# Designing a minibinder for the antitoxin ParD

Target, the bacterial antitoxin ParD (possibly one domain of it): MAMVKKSITVTAQQEKWMQAQLASGNYASDSELLRDLIRKEQMRASEIEAIRMKLIEAEKSGLSDKSPSQMLASFKEEASKDGKL

Starting binder, 68 residues: GKREEFKNELIEQMREFFKEQGKDEKEFDEKLEYVDELEEEYAMNFSDKAYKRFIETAFKIVFNKIIQ

Folding the sequences together gives this model.
Amino acid sequence: MAMVKKSITVTAQQEKWMQAQLASGNYASDSELLRDLIRKEQMRASEIEAIRMKLIEAEKSGLSDKSPSQMLASFKEEASKDGKL
Amino acid sequence: GKREEFKNELIEQMREFFKEQGKDEKEFDEKLEYVDELEEEYAMNFSDKAYKRFIETAFKIVFNKIIQ
């Protein structure tokens, strides 16, 4: 895996927050913390885009008159058919 | 409002089901934030029918993510 070195400047508030994260023991370094933050944002953006694409696709379908409970029942039924339940 | 009540009813029923299934409720809360962001982006001007389509589509994806 190719690694690229980056130098950054952060605000005093950001530095304080970062040091607190390191002190909590969740991360071994600033670099580990930053890589995790970037990865999480990449995953977040990808998941939101996947939903957005399905919303656009769904504009072509007729709309349900389902209640909340009927929607959940249909989610369960579909997942059961897919072997996920 | 009426839309918020509709959405909250679905959220609560999904939360009860996920709790019964032993799923992580914090992960569900995270995905709810994604839906809220998309609602602000897309659904503000929707008719009631389009809003229900948005809710069904978005929450089906969330359901499938959590239940896996």
């Amino acid at each position: 895996m190719a690694m690229v070195k980056k130098s950054i400047t952060v605000t005093a508030q950001q530095e304080k927050w970062m040091q607190a994260q390191l002190a909590s023991g969740n991360y071994a370094s600033d670099s580990e913390l930053l890589r995790d933050l970037i990865r999480k944002e990449q995953m977040r953006a990808s998941e939101i885009e996947a939903i957005r694409m399905k919303l656009i696709e769904a504009e072509k379908s007729g709309l349900s008159d389902k209640s909340p409970s009927q929607m959940l029942a249909s989610f369960k039924e579909e997942a059961s058919k897919d072997g996920k339940l | 409002g009426k839309r918020e009540e509709f959405k909250n009813e679905l959220i609560e029923q999904m939360r009860e089901f996920f709790k019964e299934q032993g799923k992580d409720e914090k992960e569900f809360d995270e995905k709810l934030e994604y839906v809220d962001e998309l609602e602000e982006e897309y659904a503000m001007n929707f008719s009631d029918k389009a809003y229900k389509r948005f809710i069904e589509t978005a929450f089906k994806i969330v359901f499938n993510k959590i239940i896996q």

The site spans two helical stretches of the target and the loop between them. Binder helix 2 lies along target Arg44 to Leu55, helix 3 follows the site from Ile51 through the loop to Leu85, and helix 1 meets the region from Pro68 onward.

All structures and binding changes here are computed predictions, not laboratory measurements. Each trial makes several substitutions in the running best, so its outcome belongs to the whole set.

## Helix 2 and the neighbouring contacts

What does E9Q+L38M+F59I do to the starting binder?

Result: It is predicted to impair binding. Binder Gln9 still meets target Pro68, Met38 keeps target Ile48, Ile51, Arg52 and Leu55, and Ile59 keeps target Phe75. Binder Arg53 loses its hydrogen bond to the target Ser61 backbone, but the local contacts explain little.

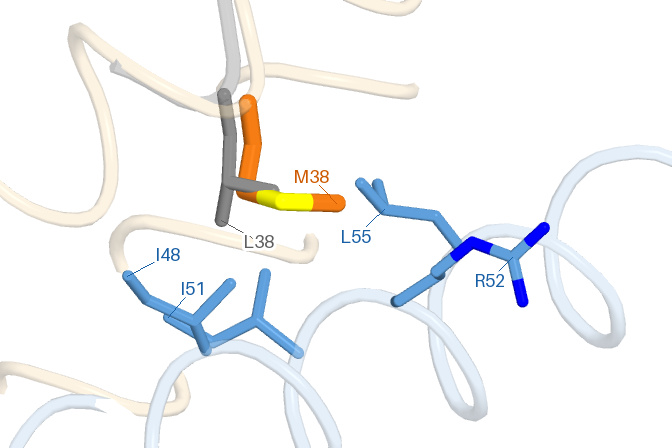
L38M, with the old side chain gray, the new one orange, and target Ile48, Ile51, Arg52 and Leu55 blue. Dashes in these pictures mark polar contacts in a single prediction; the description keeps to bonds found in a majority of the models.

How does L10A+K31D+Y42F fare?

Result: Predicted binding is impaired. Binder Ala10 hardly reaches target Pro68 and Met71, and Asp31 replaces a salt bridge to target Glu47 with a probably repulsive negative charge. Binder Phe42, lacking a hydroxyl, loses the hydrogen bond to target Arg52 and also leaves Leu55.

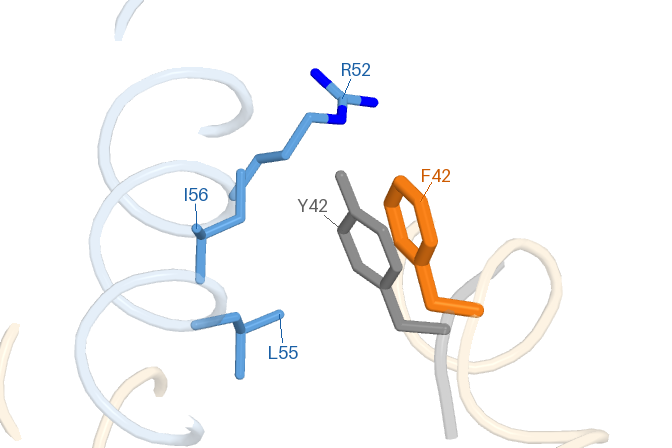
Y42F beside target Arg52, Leu55 and Ile56.

What follows from E9P+Y34F+R53I?

Result: The set is predicted to impair binding. Binder Ile53 gains target Lys54 and Leu55, but its side chain cannot hydrogen-bond to Ser61. Binder Phe34 shifts from target Ile48 toward Met43, while Pro9 keeps target Pro68 but may strain its own helix.

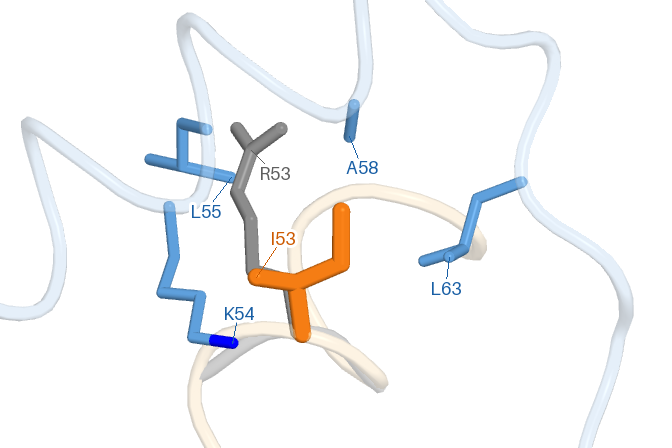
R53I near target Lys54, Leu55, Ala58 and Leu63, with the old binder laid onto the new pose.

## Helix 3 opposite target Ile51 and Lys54

What is the effect of K52W+K60R+I61L?

Result: Binding is predicted to be impaired. Binder Trp52 settles against target Ser64, while Arg60 and Leu61 keep their predecessors' partners. The cost may lie elsewhere, as binder Tyr42 and Arg53 lose their hydrogen bonds to the target.

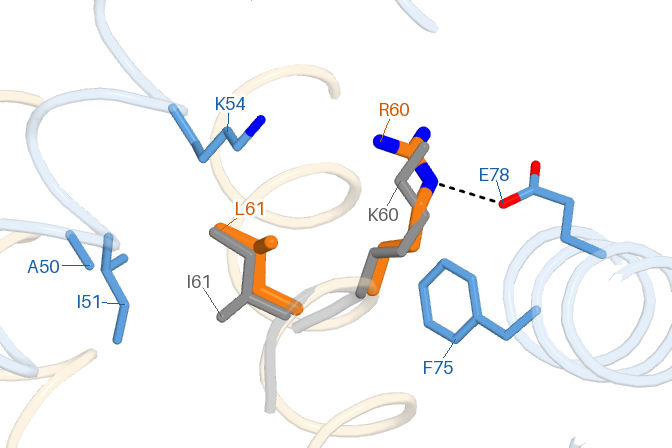
I61L and K60R with target Ile51, Lys54, Phe75 and Glu78.

What about F6L+E37P+I61V?

Result: This is predicted to improve binding and becomes the running best. Binder Leu6 gives up most contact around target Pro68, Pro37 loses the salt bridge to target Arg44, and the smaller Val61 retains target Ile51 and Lys54. Meanwhile binder Lys52 gains target Asp65, Met71 and a hydrogen bond to the Lys66 backbone, suggesting a better seat against the loop.

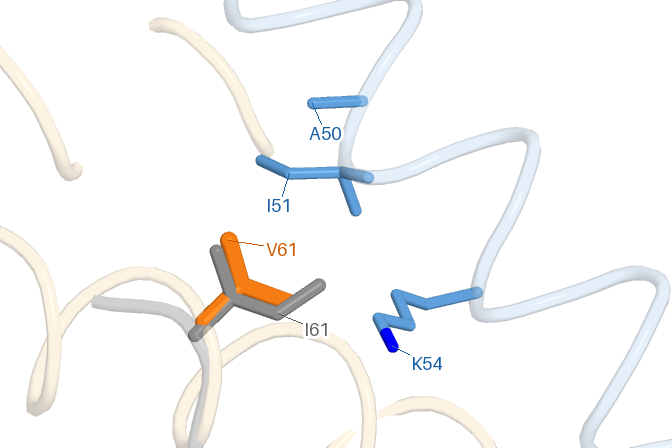
I61V facing target Ala50, Ile51 and Lys54.

## Aromatic and charged contacts along the site

Where does Y42H+K65A take this new running best?

Result: The pair is predicted to impair binding. Binder His42 only grazes target Leu55, where tyrosine rests firmly, and Ala65 loses a faint contact with target Glu47. The smaller ring may cover the leucine less well.

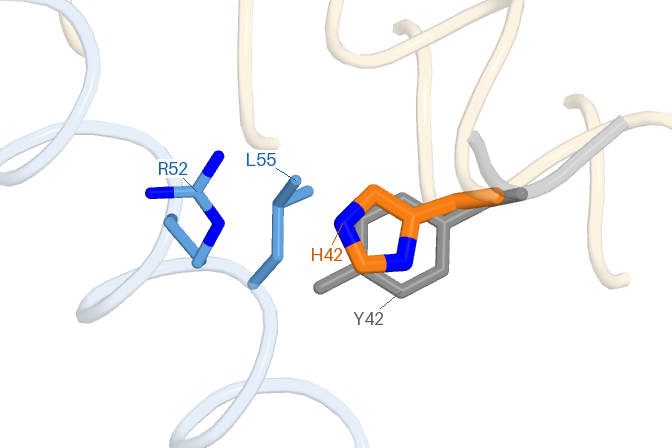
Y42H beside target Arg52 and Leu55.

How does Y34S+R53K compare?

Result: Impaired binding is predicted. Binder Ser34 hydrogen-bonds to target Glu47 but gives up the ring's packing across Arg44, Glu47 and Ile48. Binder Lys53 still bonds to target Ser61 but leaves Ala58. The polar contacts apparently do not repay the lost packing.

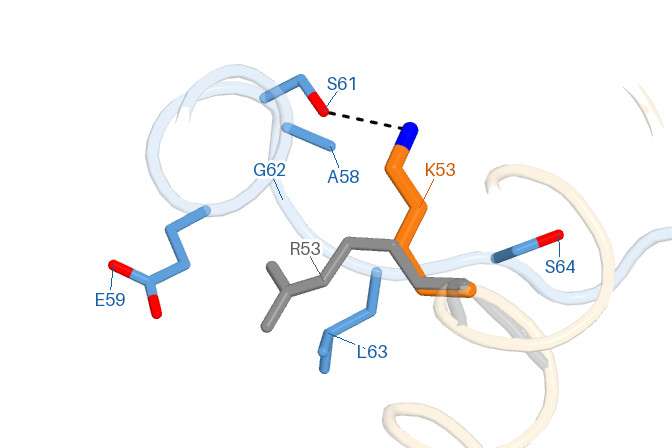
R53K with target Ala58, Ser61, Leu63 and Ser64.

What happens with Y42N+K60D?

Result: It is predicted to impair binding severely. The binder cannot be placed reliably, so its new contacts are unknown. In the running best, Tyr42 covers target Leu55, and Lys60 lies on target Phe75 and pairs with Glu78, which an aspartate might repel.

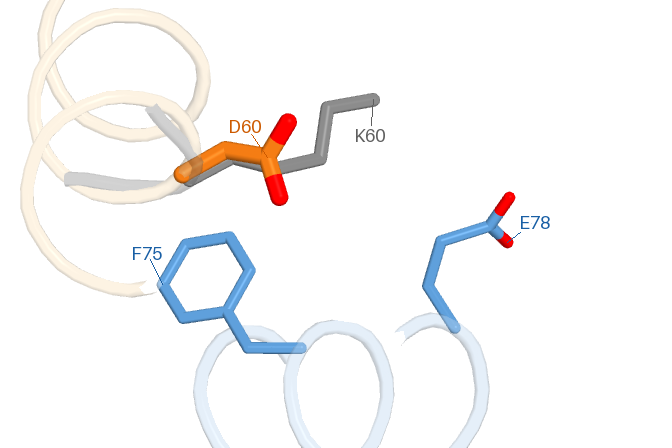
K60D with target Phe75 and Glu78.

And with K31H+Y42V+I55V?

Result: Predicted binding is greatly impaired. Binder His31 trades the salt bridge to target Glu47 for a hydrogen bond, and Val55 remains marginal at target Met71. Both Val42 and Leu38 of the binder lose target Leu55, possibly exposing that hydrophobic patch.

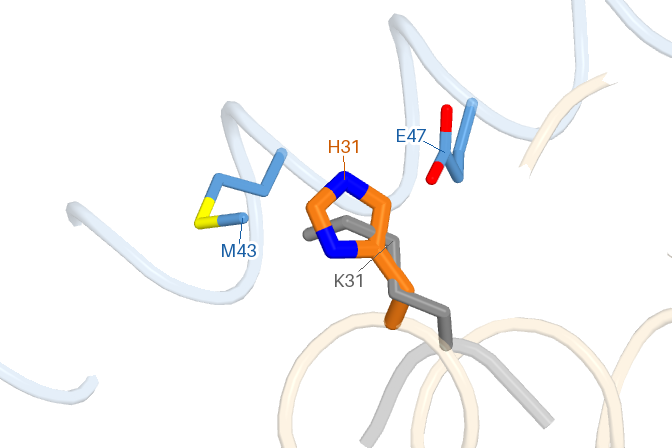
K31H near target Met43 and Glu47.

What does E41Q+F63M change?

Result: These substitutions are predicted to impair binding. Neutral binder Gln41 holds target Arg52 by a hydrogen bond in place of a salt bridge. Binder Met63 keeps target Phe75 and Lys76 but loses Leu72, perhaps lacking the breadth of a ring.

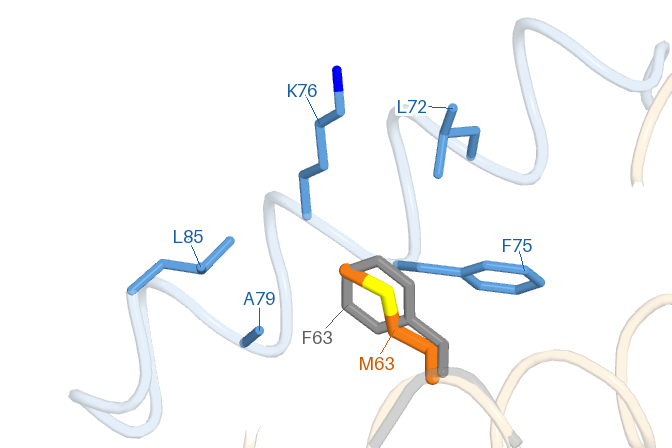
F63M among target Leu72, Phe75 and Lys76.

## The target helix from Arg44 to Ala58

How does Y34Q+R53K+T57V turn out?

Result: The prediction is impaired binding. Binder Gln34 hydrogen-bonds to target Glu47 but loses Arg44, and binder Lys53 again leaves target Ala58. Binder Val57, similar in shape to threonine, keeps target Lys54, Leu55 and Ala58.

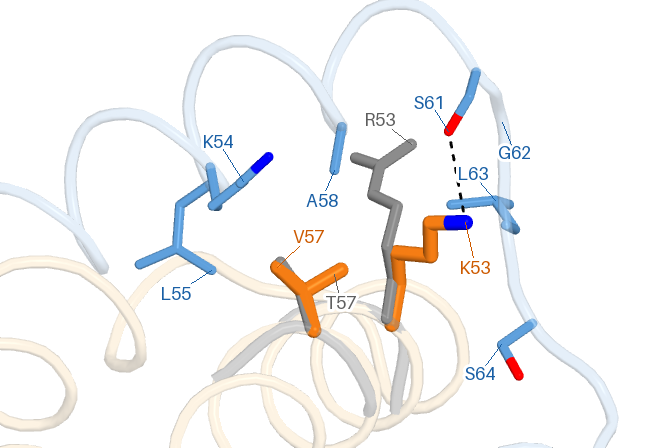
R53K and T57V with target Lys54, Leu55, Ala58, Ser61 and Leu63.

What comes of F17Q+Y34D+P37Q?

Result: The combination is predicted to impair binding sharply. Binder Gln17 exchanges packing on target Lys76 and Leu85 for a hydrogen bond to Lys76. Binder Asp34 forms a salt bridge and Gln37 a hydrogen bond with target Arg44, but the aspartate also sits near target Glu47. Repulsion and lost packing may outweigh the new bonds.

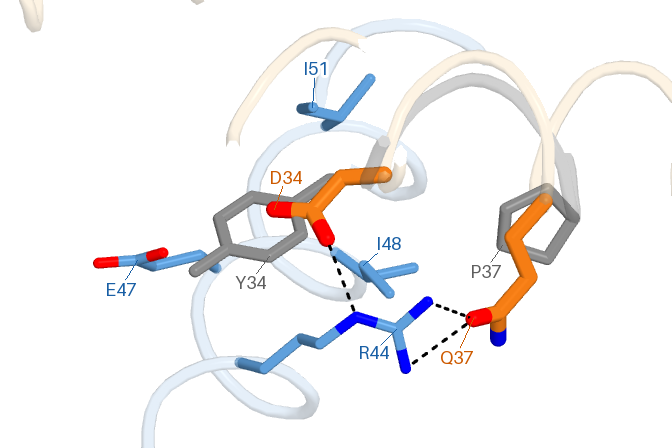
Y34D and P37Q opposite target Arg44, Glu47 and Ile48.

What does M14V+Y42I do?

Result: It is predicted to impair binding. Binder Val14 loses a light touch on target Phe75. Binder Ile42 scarcely reaches target Leu55, which binder Leu38 also loses, again suggesting that this leucine needs cover.

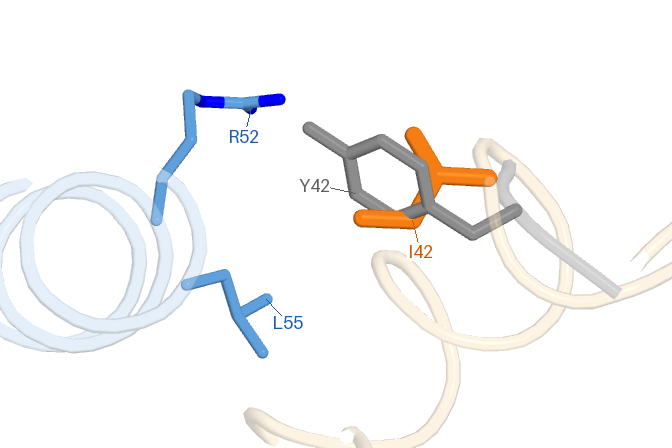
Y42I beside target Arg52 and Leu55.

How about Y34R+K65M?

Result: Binding is predicted to improve, and both substitutions join the running best. Binder Arg34 preserves tyrosine's packing partners and adds a salt bridge to target Glu47, despite the nearby positive charge of target Arg44. Binder Met65 lies against target Glu47 and Ile51, where lysine makes little contact. Either long side chain could account for the gain.

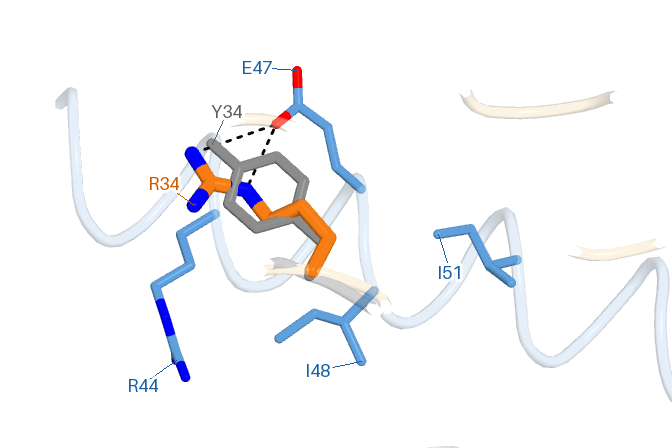
Y34R with target Arg44, Glu47, Ile48 and Ile51.

## The target loop and its flanking helices

What is the outcome of E9V+K31H+E56H?

Result: A large impairment of binding is predicted. Binder His56 loses glutamate's hydrogen bond to target Ser64 and salt bridge to Lys66, while binder His31 forfeits the salt bridge to target Glu47. Binder Val9 keeps target Pro68. With packing preserved, the lost polar pairings are a plausible cause.

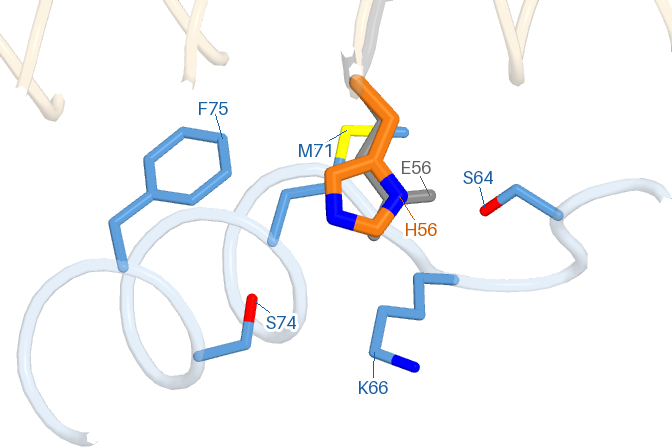
E56H among target Ser64, Lys66, Met71 and Phe75.

Where does P37V+Y42W lead?

Result: Predicted binding is about unchanged, so the running best stays. Binder Val37 meets target Ile48, as proline now does. Binder Trp42 loses target Arg52 but keeps Leu55 and adds Ile56 and Glu59, perhaps an even trade.

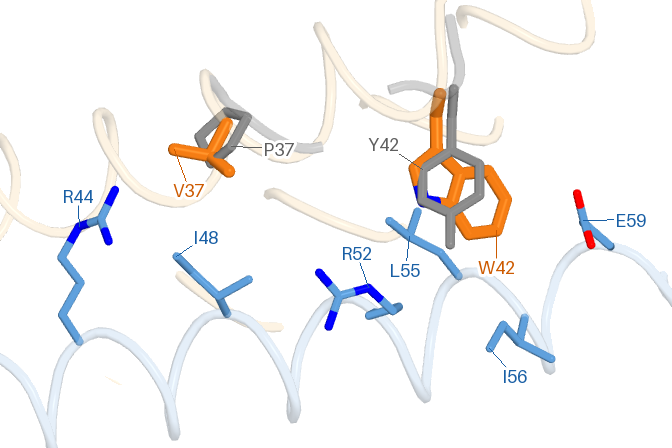
Y42W and P37V with target Ile48, Arg52, Leu55, Ile56 and Glu59.

What does L6M+F63W bring?

Result: Binding is predicted to stay much the same, and the pair is not kept. Binder Met6 touches target Pro68, as leucine now does. Binder Trp63 extends to target Ala79 and Leu85, but binder Ile67 loses Leu85, which may cancel the gain.

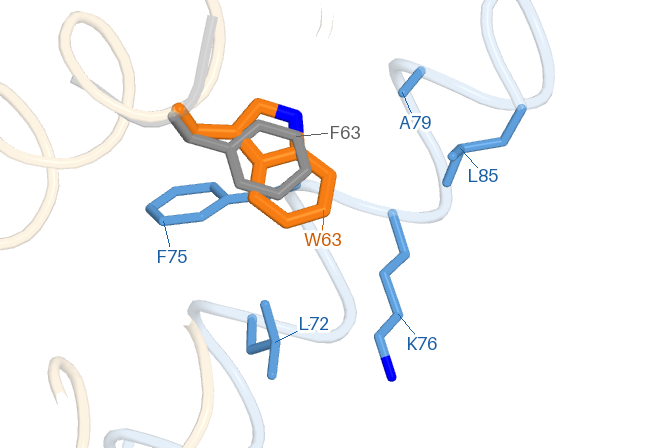
F63W among target Leu72, Phe75, Lys76, Ala79 and Leu85.

## The whole interface

The best design carries F6L+Y34R+E37P+I61V+K65M. It is predicted to bind far better than the start, with a confidently modelled interface.

Its sequence: GKREELKNELIEQMREFFKEQGKDEKEFDEKLERVDPLEEEYAMNFSDKAYKRFIETAFKVVFNMIIQ

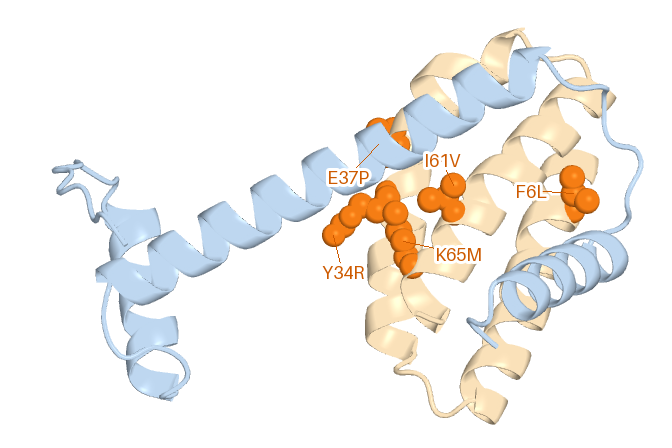
The final complex, with the target pale blue, the binder pale orange and the side chains that differ from the start as orange spheres.

The predictions favor hydrophobic cover on both target helices. Binder Leu38, Phe54, Val61 and Met65 line the stretch from target Ile48 to Leu55, while binder Leu10, Phe17, Phe59 and Phe63 cover target Pro68 to Leu85. Large aromatics appear to suit binder positions 42 (tyrosine or tryptophan) and 63 (phenylalanine or tryptophan).

Around this packing, they favor complementary charges: binder Lys31 and Arg34 for target Glu47, Glu41 for target Arg52, Glu56 for target Lys66, and Lys60 for target Glu78. Binder Lys52 and Arg53 supply long hydrogen-bond donors for the target loop's backbone.

They disfavor acidic residues facing target Glu47 or Glu78, side chains smaller than tyrosine at binder position 42, and exchanging salt bridges or broad packing for lone hydrogen bonds. Because no substitution is tried alone, each preference remains an inference.